Target, the molybdopterin synthase sulfur carrier subunit of Haemophilus influenzae: MLNVLFFAQTRELIGVDAIQLEDDFATAEAVREHLAQKGDKWALALEKGKLLVAINQTLMPLESAVKNGDEIAFFPPVTGG

Starting nanobody, numbered sequentially along the chain: QVQLQESGGGLVQAGGSLRLSCTTSGRTDSVGEVSWFRQAPGEEREFVGAIIIELGIPYYADSVKGRFTISRDNAKNTFYLQMNSLKTEDTAVYYCAAMDGYPVTDDPGYWDYWGQGTQVTVSS

Predicted starting complex, target first:
């Protein structure tokens, strides 16, 4: 079971703070692809270009492995102005 | 403006630990990341790691992952670099830096505010 969190604009576009996934996923990219297929707002919010991921509260590449019990957070970068 | 001051540098034996501090002051409301860089003699500044302040999420250079940890204190004006399992290759002047927002980058050209540096020397 994975605990998936959303922050910043990603959370705003999707409309939820968190979900749980029971399926097995090899990487955070696999999770992103799965969730992006849920609908148009999910595809927009999780578009690969500038999406960041943290695994267990450390920023990691999307290709990073995930395992049962991991916390995965998706969010965009924010430029200062 | 934002002012940064490093402290905690010194001489440490290989395999040992050292904690550096970076104290921030000034107009810090828009600062979204604080980072550590290091520079050995004759080399360019190398990214060590950073923390996204709002989210409490750090990221690290591959050379230090698992050995170094970035954190902040409850007063929120001091950031720490905890360095464990130190190697002679970690010998350098360590700088903290800050920038607005959190674009998430290891490129020194993106960081707007810099400290003066603190020397870390790891002896064998």
């Amino acid at each position: 079971m994975l605990n998936v969190l959303f922050f910043a604009q990603t959370r705003e576009l999707i409309g939820v703070d968190a979900i749980q996934l029971e399926d097995d996923f090899a990487t955070a990219e696999a999770v992103r692809e799965h969730l992006a297929q849920k609908g148009d707002k999910w595809a927009l919010a999780l578009e690969k270009g500038k999406l960041l991921v943290a695994i267990n509260q450390t920023l990691m590449p999307l290709e990073s492995a995930v395992k049962n019990g991991d916390e995965i957070a998706f969010f965009p970068p924010v430029t200062g102005g | 403006q934002v002012q940064l001051q490093e402290s905690g540098g010194g001489l440490v034996q290989a395999g040992g630990s050292l904690r550096l501090s970076c104290t921030t002051s000034g107009r810090t409301d828009s600062v979204g990341e604080v980072s550590w860089f290091r520079q050995a003699p004759g080399e360019e500044r190398e990214f060590v790691g950073a923390i996204i302040i709002e989210l409490g999420i750090p990221y690290y250079a591959d050379s230090v992952k698992g050995r170094f940890t970035i954190s902040r204190d409850n007063a929120k004006n001091t950031f720490y670099l905890q360095m464990n399992s130190l190697k002679t290759e970690d010998t350098a002047v360590y700088y903290c830096a800050a920038m607005d927002g959190y674009p998430v980058t290891d490129d020194p050209g993106y960081w707007d505010y810099w400290g003066q540096g603190t020397q870390v020397t790891v002896s064998s």

Binding was never measured, and every structure and outcome described here is a computed prediction.

## Candidate 1: p.Tyr102Ile

The binder's Tyr102, in CDR3, lay against target Phe75, Pro77 and Val78 and shared a backbone hydrogen bond with Val78. With p.Tyr102Ile, the candidate ranked lower than the starting design, which remained the template, the best design so far. The binder could no longer be placed reliably on the target. A branched aliphatic side chain probably could not cover the surface that the flat ring had covered.

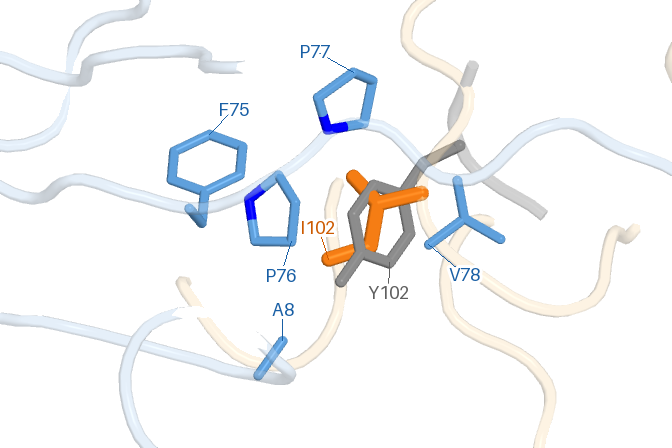
Binder edit p.Tyr102Ile, with the old side chain in gray, the new one in orange, and target Ala8, Phe75, Pro76, Pro77 and Val78 in blue. The close-ups each come from a single predicted structure, whose polar contacts are dashed; the description keeps to bonds found in a majority of the models.

## Candidate 2: p.Ile52Leu and p.Trp111Tyr

The edit p.Ile52Leu reshaped a CDR2 side chain that touched target Phe75, while p.Trp111Tyr changed a CDR3 residue with no consistent target contact. The pair ranked lower than the template and gave no dependable binding pose. The fit against Phe75 may have relied on the branching of isoleucine, though neither edit was tested alone.

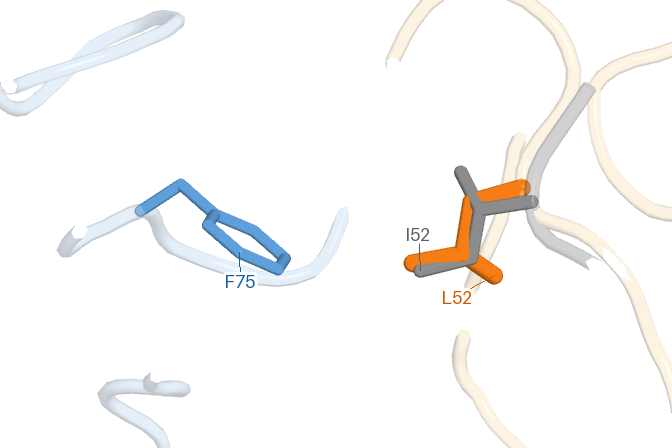
Binder edit p.Ile52Leu beside target Phe75.

## Candidate 3: p.Leu55Arg and p.Tyr102Trp

Here p.Leu55Arg replaced a CDR2 leucine resting on target Phe7 and Phe75, and p.Tyr102Trp enlarged the ring on target Phe75, Pro77 and Val78. This candidate ranked lower, and its position on the target was uncertain. A charge beside the phenylalanines was a plausible cause, since arginine is costly to withdraw from water.

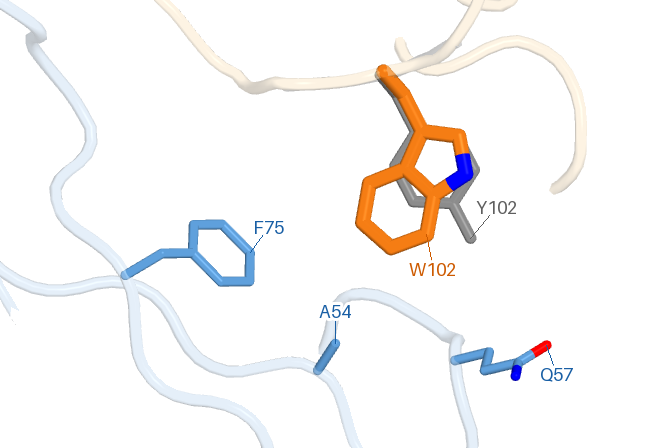
Binder edit p.Tyr102Trp with target Ala54, Gln57 and Phe75, the old binder overlaid on the new pose.

## Candidate 4: p.Tyr59Trp and p.Tyr102Leu

The binder's contact with target Leu59 was altered by p.Tyr59Trp, and p.Tyr102Leu removed the ring that met target Phe75, Pro77 and Val78. Together they ranked lower. No trustworthy arrangement of the complex emerged, so either extra bulk at binder position 59 or the missing ring at 102 could have been responsible.

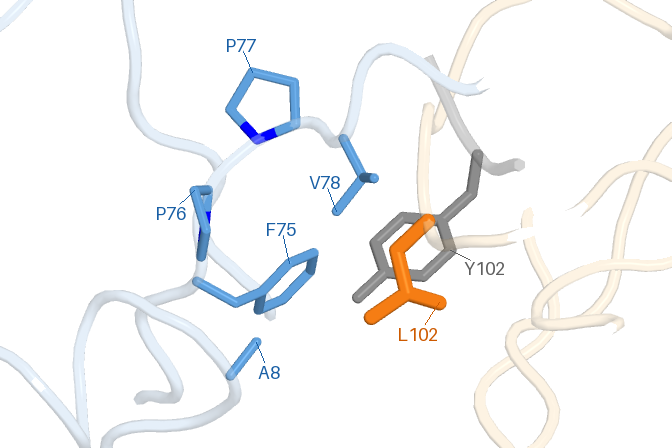
Binder edit p.Tyr102Leu among target Ala8 and Phe75 through Val78.

## Candidate 5: p.Leu55Tyr and p.Pro103Leu

This candidate combined p.Leu55Tyr, at the contact with target Phe7 and Phe75, with p.Pro103Leu, at a proline that only grazed target Pro77, Val78 and Thr79. It ranked lower and did not settle into a reliable pose. Because proline restricts the backbone, its removal may have loosened CDR3 next to Tyr102, although the larger residue at 55 could also have contributed.

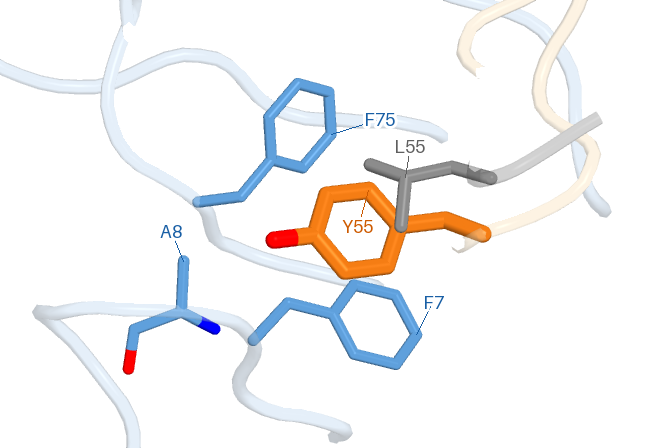
Binder edit p.Leu55Tyr near target Phe7, Ala8 and Phe75.

## Candidate 6: p.Ile57His

The single edit p.Ile57His changed a CDR2 residue nestled among target Ala54, Thr58, Leu59 and Phe75. The result ranked lower than the template, with contacts too uncertain to interpret. The polar imidazole was probably a poor substitute for isoleucine on this largely hydrophobic patch.

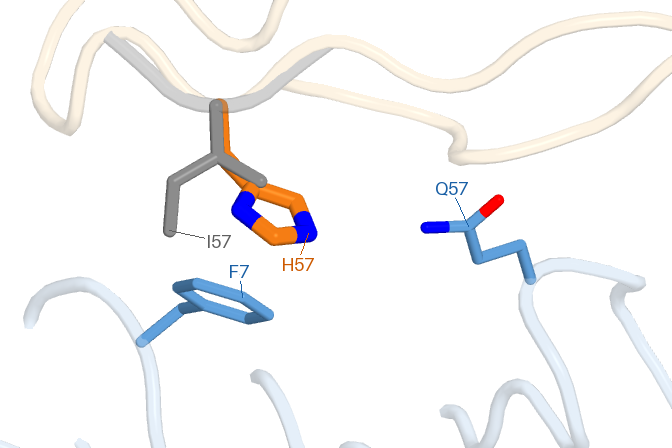
Binder edit p.Ile57His with target Phe7 and Gln57, the old binder superposed on the new pose.

## Candidate 7: p.Tyr59Ile

Binder Tyr59 leaned on target Leu59, and p.Tyr59Ile exchanged its ring for a smaller, branched group. The candidate ranked lower, leaving the starting design as the template. Its pose was doubtful. Hydrophobicity alone seemed insufficient here, and the reach or flat shape of tyrosine may have mattered.

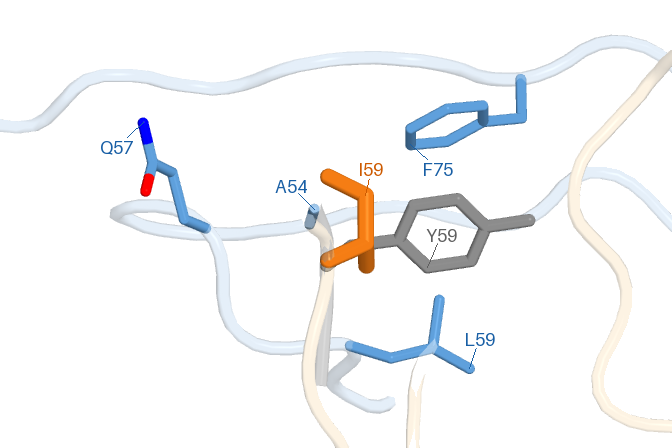
Binder edit p.Tyr59Ile with target Ala54, Gln57, Leu59 and Phe75, the old binder laid over the new pose.

## Candidate 8: p.Tyr102Trp

This time p.Tyr102Trp was made alone, at the tyrosine touching target Phe75, Pro77 and Val78. It ranked higher and became the template.

Trp102 kept the packing against target Pro77 and Val78 and the backbone bond to Val78. It gave up Phe75 but added a hydrogen bond to the backbone of target Pro76. The indole NH can donate to a backbone carbonyl, which probably explained the gain. The result also pointed to Arg55 as the liability in candidate 3.

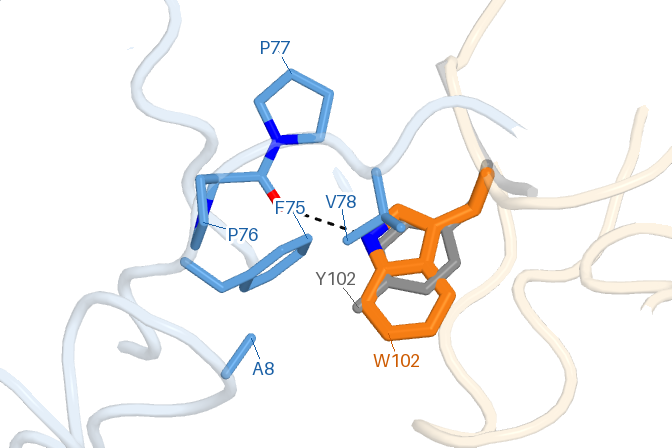
Binder edit p.Tyr102Trp alongside target Ala8 and Phe75 through Val78.

## Candidate 9: p.Pro58Val and p.Trp111Tyr

The edit p.Pro58Val replaced a CDR2 proline whose backbone was hydrogen-bonded to that of target Leu59. It came with p.Trp111Tyr, at a position without steady target contact. The candidate ranked far higher, and both edits entered the template.

Val58 retained the bond to target Leu59, formed a new backbone bond with target Gln57 and touched target Thr58, which binder Ile57 ceased to contact. Proline lacks an amide hydrogen, so replacing it plausibly let CDR2 pair more fully with the target's backbone. Tyr111 still made no stable contact. The contacts thus suggested position 58 as the source of the gain, but an indirect contribution from Tyr111 could not be excluded.

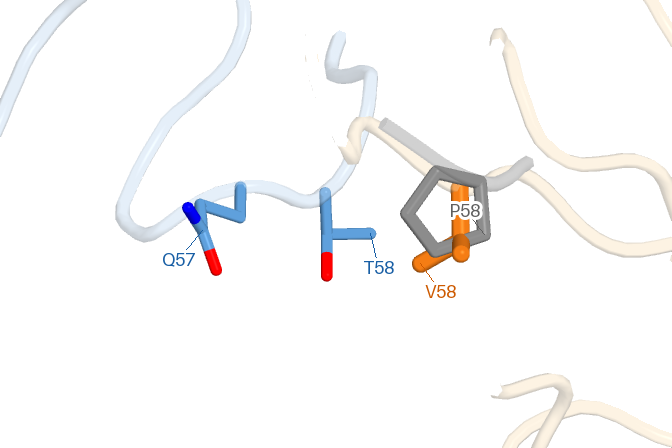
Binder edit p.Pro58Val next to target Gln57 and Thr58.

## Candidate 10: p.Val58Arg

Binder Val58, which paired with the backbone of target Gln57 and Leu59 and touched Thr58, was changed by p.Val58Arg. The candidate ranked about level with the template, so valine stayed. Arg58 preserved the backbone pairing and traded the Thr58 contact for a further hydrogen bond to Gln57. That such different side chains fared alike suggested that the main chain mattered most here.

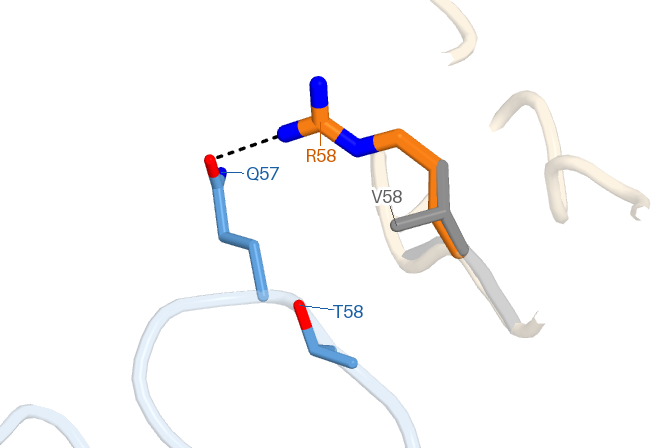
Binder edit p.Val58Arg with target Gln57 and Thr58.

## Candidate 11: p.Val58His and p.Trp102Phe

The edit p.Val58His changed the residue running along target Gln57, Thr58 and Leu59, while p.Trp102Phe replaced the indole that bonded to target Pro76 and lay on Pro77 and Val78. The combination ranked lower and was dropped.

His58 reproduced the contacts of valine. Phe102 packed against target Phe75 and Val78 and held the Val78 backbone bond, but lost Pro76 and Pro77. Binder Asp100 gained a backbone bond to target Gly80. The losses at 102 were the likelier explanation, though histidine may have carried its own cost.

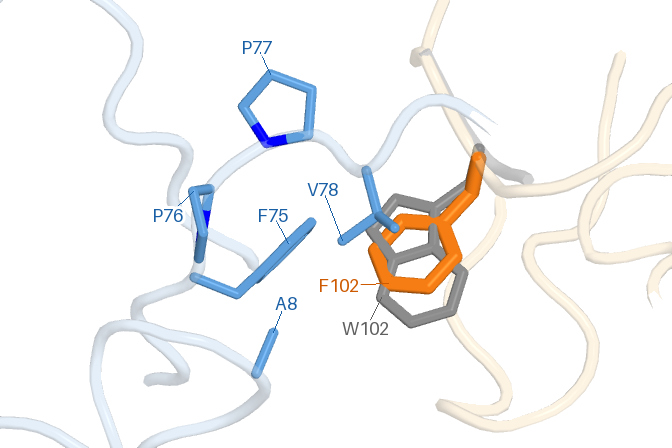
Binder edit p.Trp102Phe amid target Ala8 and Phe75 through Val78.

## Candidate 12: p.Ile53Val and p.Trp102Tyr

A CDR2 residue with no lasting target contact was shortened by p.Ile53Val, and p.Trp102Tyr restored the original residue where tryptophan had engaged target Pro76, Pro77 and Val78. Ranking higher, this candidate took over as the template with both edits.

Tyr102 regained target Phe75, kept its contacts with Pro77 and Val78 and lost the bond to Pro76. Val53 did not steadily touch the target. These contacts did not explain the improvement, particularly as tryptophan had outranked tyrosine in candidate 8. Val53 may have helped shape CDR2, or the preference at 102 may have shifted after the edits at 58 and 111.

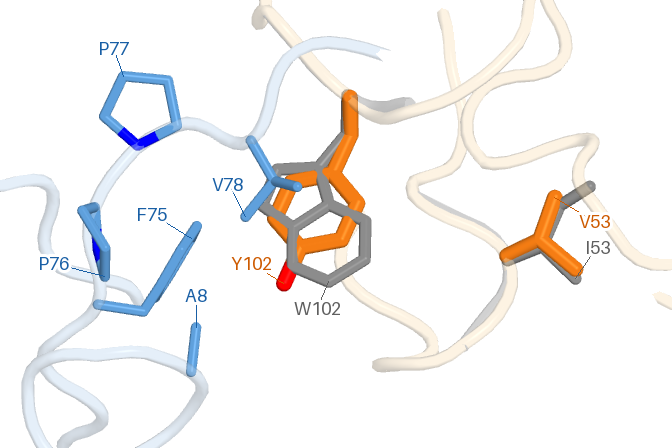
Binder edits p.Trp102Tyr and p.Ile53Val, shown with target Ala8 and Phe75 through Val78.

## Candidate 13: p.Tyr102Trp and p.Pro103Arg

Neighboring CDR3 residues changed together: p.Tyr102Trp at the ring on target Phe75, Pro77 and Val78, and p.Pro103Arg at the proline brushing Pro77 and Val78. The candidate ranked lower, and the template stood.

Trp102 now touched target Ala8, Pro76, Val78 and Thr79 and bonded to the Pro76 backbone, while its own backbone partner moved from Val78 to Thr79. Arg103 rested on target Val78. Binder Val104 gained a backbone bond to target Pro77 and binder Ile57 reached target Phe7, but binder Ile52 lost target Phe75. Without the proline, CDR3 had perhaps slipped into a less favorable alignment that the new contacts could not offset.

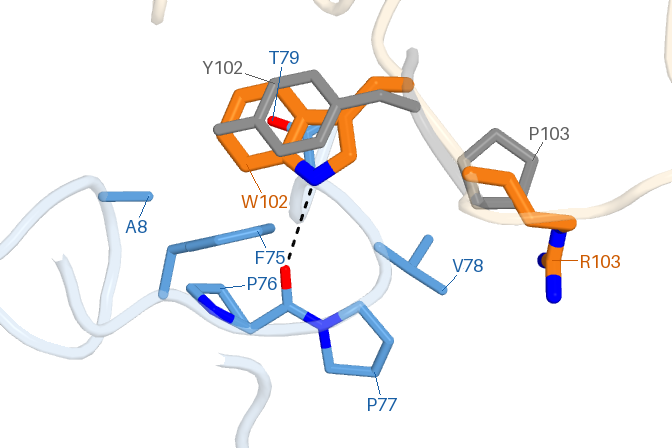
Binder edits p.Tyr102Trp and p.Pro103Arg with target Ala8 and Phe75 through Thr79.

## Candidate 14: p.Ile52Thr and p.Pro103Ile

With p.Ile52Thr, a smaller, polar residue replaced the isoleucine on target Phe75, while p.Pro103Ile removed the proline that skimmed target Pro77 and Val78. This pair ranked far lower than the template.

Thr52 had no steady hold on the target. Ile103 met target Val78, and binder Val58 recovered a contact with target Thr58 that the template lacked. Binder Tyr102 gained a bond to the backbone of target Pro76, and its backbone pairing switched from Val78 to Thr79. As in candidate 13, replacing Pro103 coincided with a shifted CDR3 and the loss of Phe75 packing at position 52. Both changes probably hurt, but their shares could not be separated.

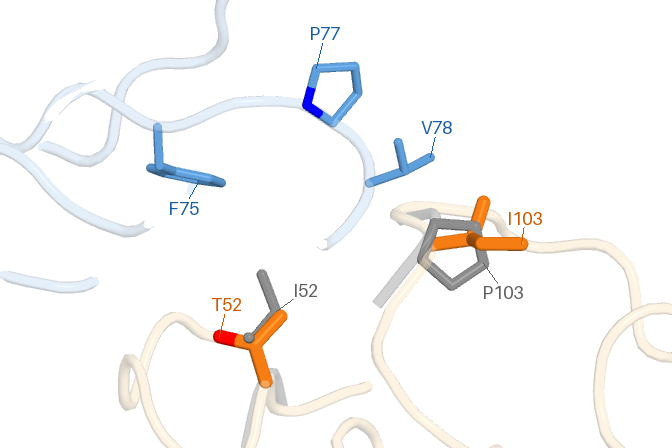
Binder edits p.Pro103Ile and p.Ile52Thr near target Phe75, Pro77 and Val78.

## Candidate 15: p.Val58Gln and p.Tyr102Trp

The edit p.Val58Gln altered the residue paired with target Gln57 and Leu59, and p.Tyr102Trp again enlarged the ring on target Phe75, Pro77 and Val78. The candidate ranked lower, so neither was kept.

Gln58 maintained the backbone pairing. Trp102 kept all the contacts of tyrosine and added the bond to target Pro76, and binder Asp100 touched target Gly80. The contacts offered no reason for the decline, and the Pro76 bond evidently did not guarantee a better rank.

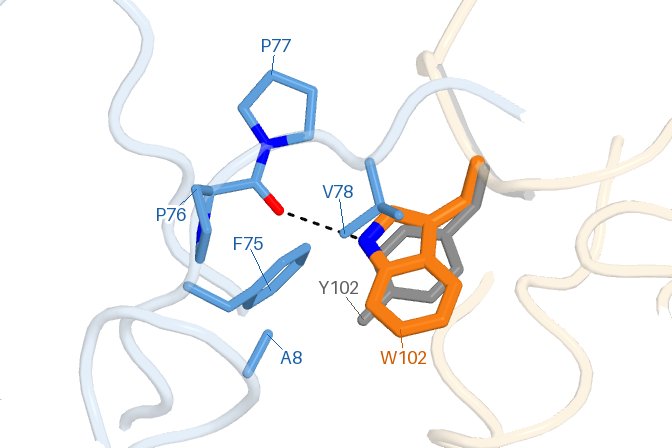
Binder edit p.Tyr102Trp beside target Ala8 and Phe75 through Val78.

## Candidate 16: p.Leu55Tyr and p.Tyr102Phe

The leucine on target Phe7 and Phe75 became aromatic through p.Leu55Tyr, and p.Tyr102Phe took the hydroxyl off the ring on target Phe75, Pro77 and Val78. The rank was essentially unchanged, and the template was retained.

Phe102 matched the contacts of tyrosine, suggesting that the ring mattered more than the hydroxyl. Tyr55 kept target Phe7, lost Phe75 and made a backbone hydrogen bond to target Gln57. Binder Ile57, Val58 and Asp100 picked up packing with target Phe7, Thr58 and Gly80, respectively. The tolerance of Tyr55 here hinted that losing Pro103 had been the trouble in candidate 5, although the templates differed.

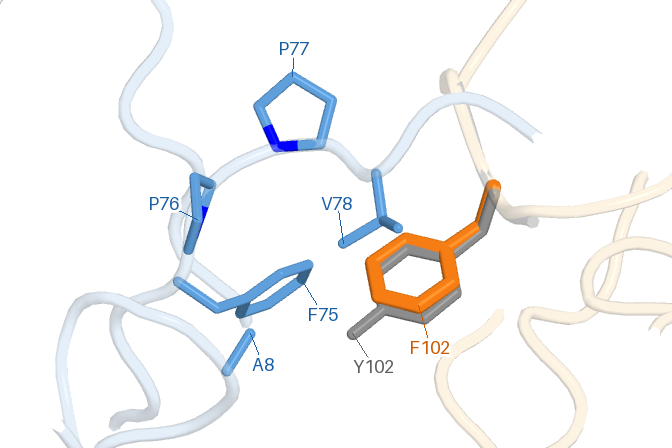
Binder edit p.Tyr102Phe with target Ala8 and Phe75 through Val78.

## The best design and what the predictions favored

Candidate 12 was the best design overall: QVQLQESGGGLVQAGGSLRLSCTTSGRTDSVGEVSWFRQAPGEEREFVGAIIVELGIVYYADSVKGRFTISRDNAKNTFYLQMNSLKTEDTAVYYCAAMDGYPVTDDPGYYDYWGQGTQVTVSS

It carried p.Ile53Val, p.Pro58Val and p.Trp111Tyr, ranked far higher than the starting design and had a confidently predicted interface.

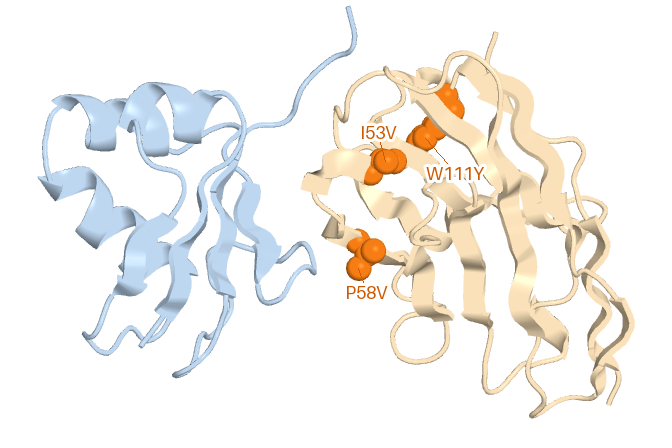
The whole final complex, with the target in pale blue, the binder in pale orange and the side chains that differ from the start as orange spheres.

The predictions favored a hydrophobic CDR2 face: binder Ile52 on target Phe75, Leu55 on target Phe7 and Phe75, Ile57 on target Ala54, Gln57, Leu59 and Phe75, and Tyr59 on target Leu59. At binder position 58 they favored a non-proline residue whose backbone could pair with target Gln57 and Leu59, with valine and arginine serving about equally.

In CDR3 they favored an aromatic residue at 102, backbone-bonded to target Val78 and followed by Pro103. Tyrosine suited the best design, phenylalanine was tolerated alongside Tyr55, and tryptophan ranked higher only in the starting background. Binder Val104, which was never edited, supplied a hydrophobic contact with target Leu52.

The clearest things to avoid, each tested alone, were histidine at binder position 57 and isoleucine at 59 or 102. Paired edits argued less directly against arginine at 55, replacing Ile52 and removing Pro103. Added contacts did not rescue candidates in which position 52 had left target Phe75 and the backbone at 102 had let go of target Val78.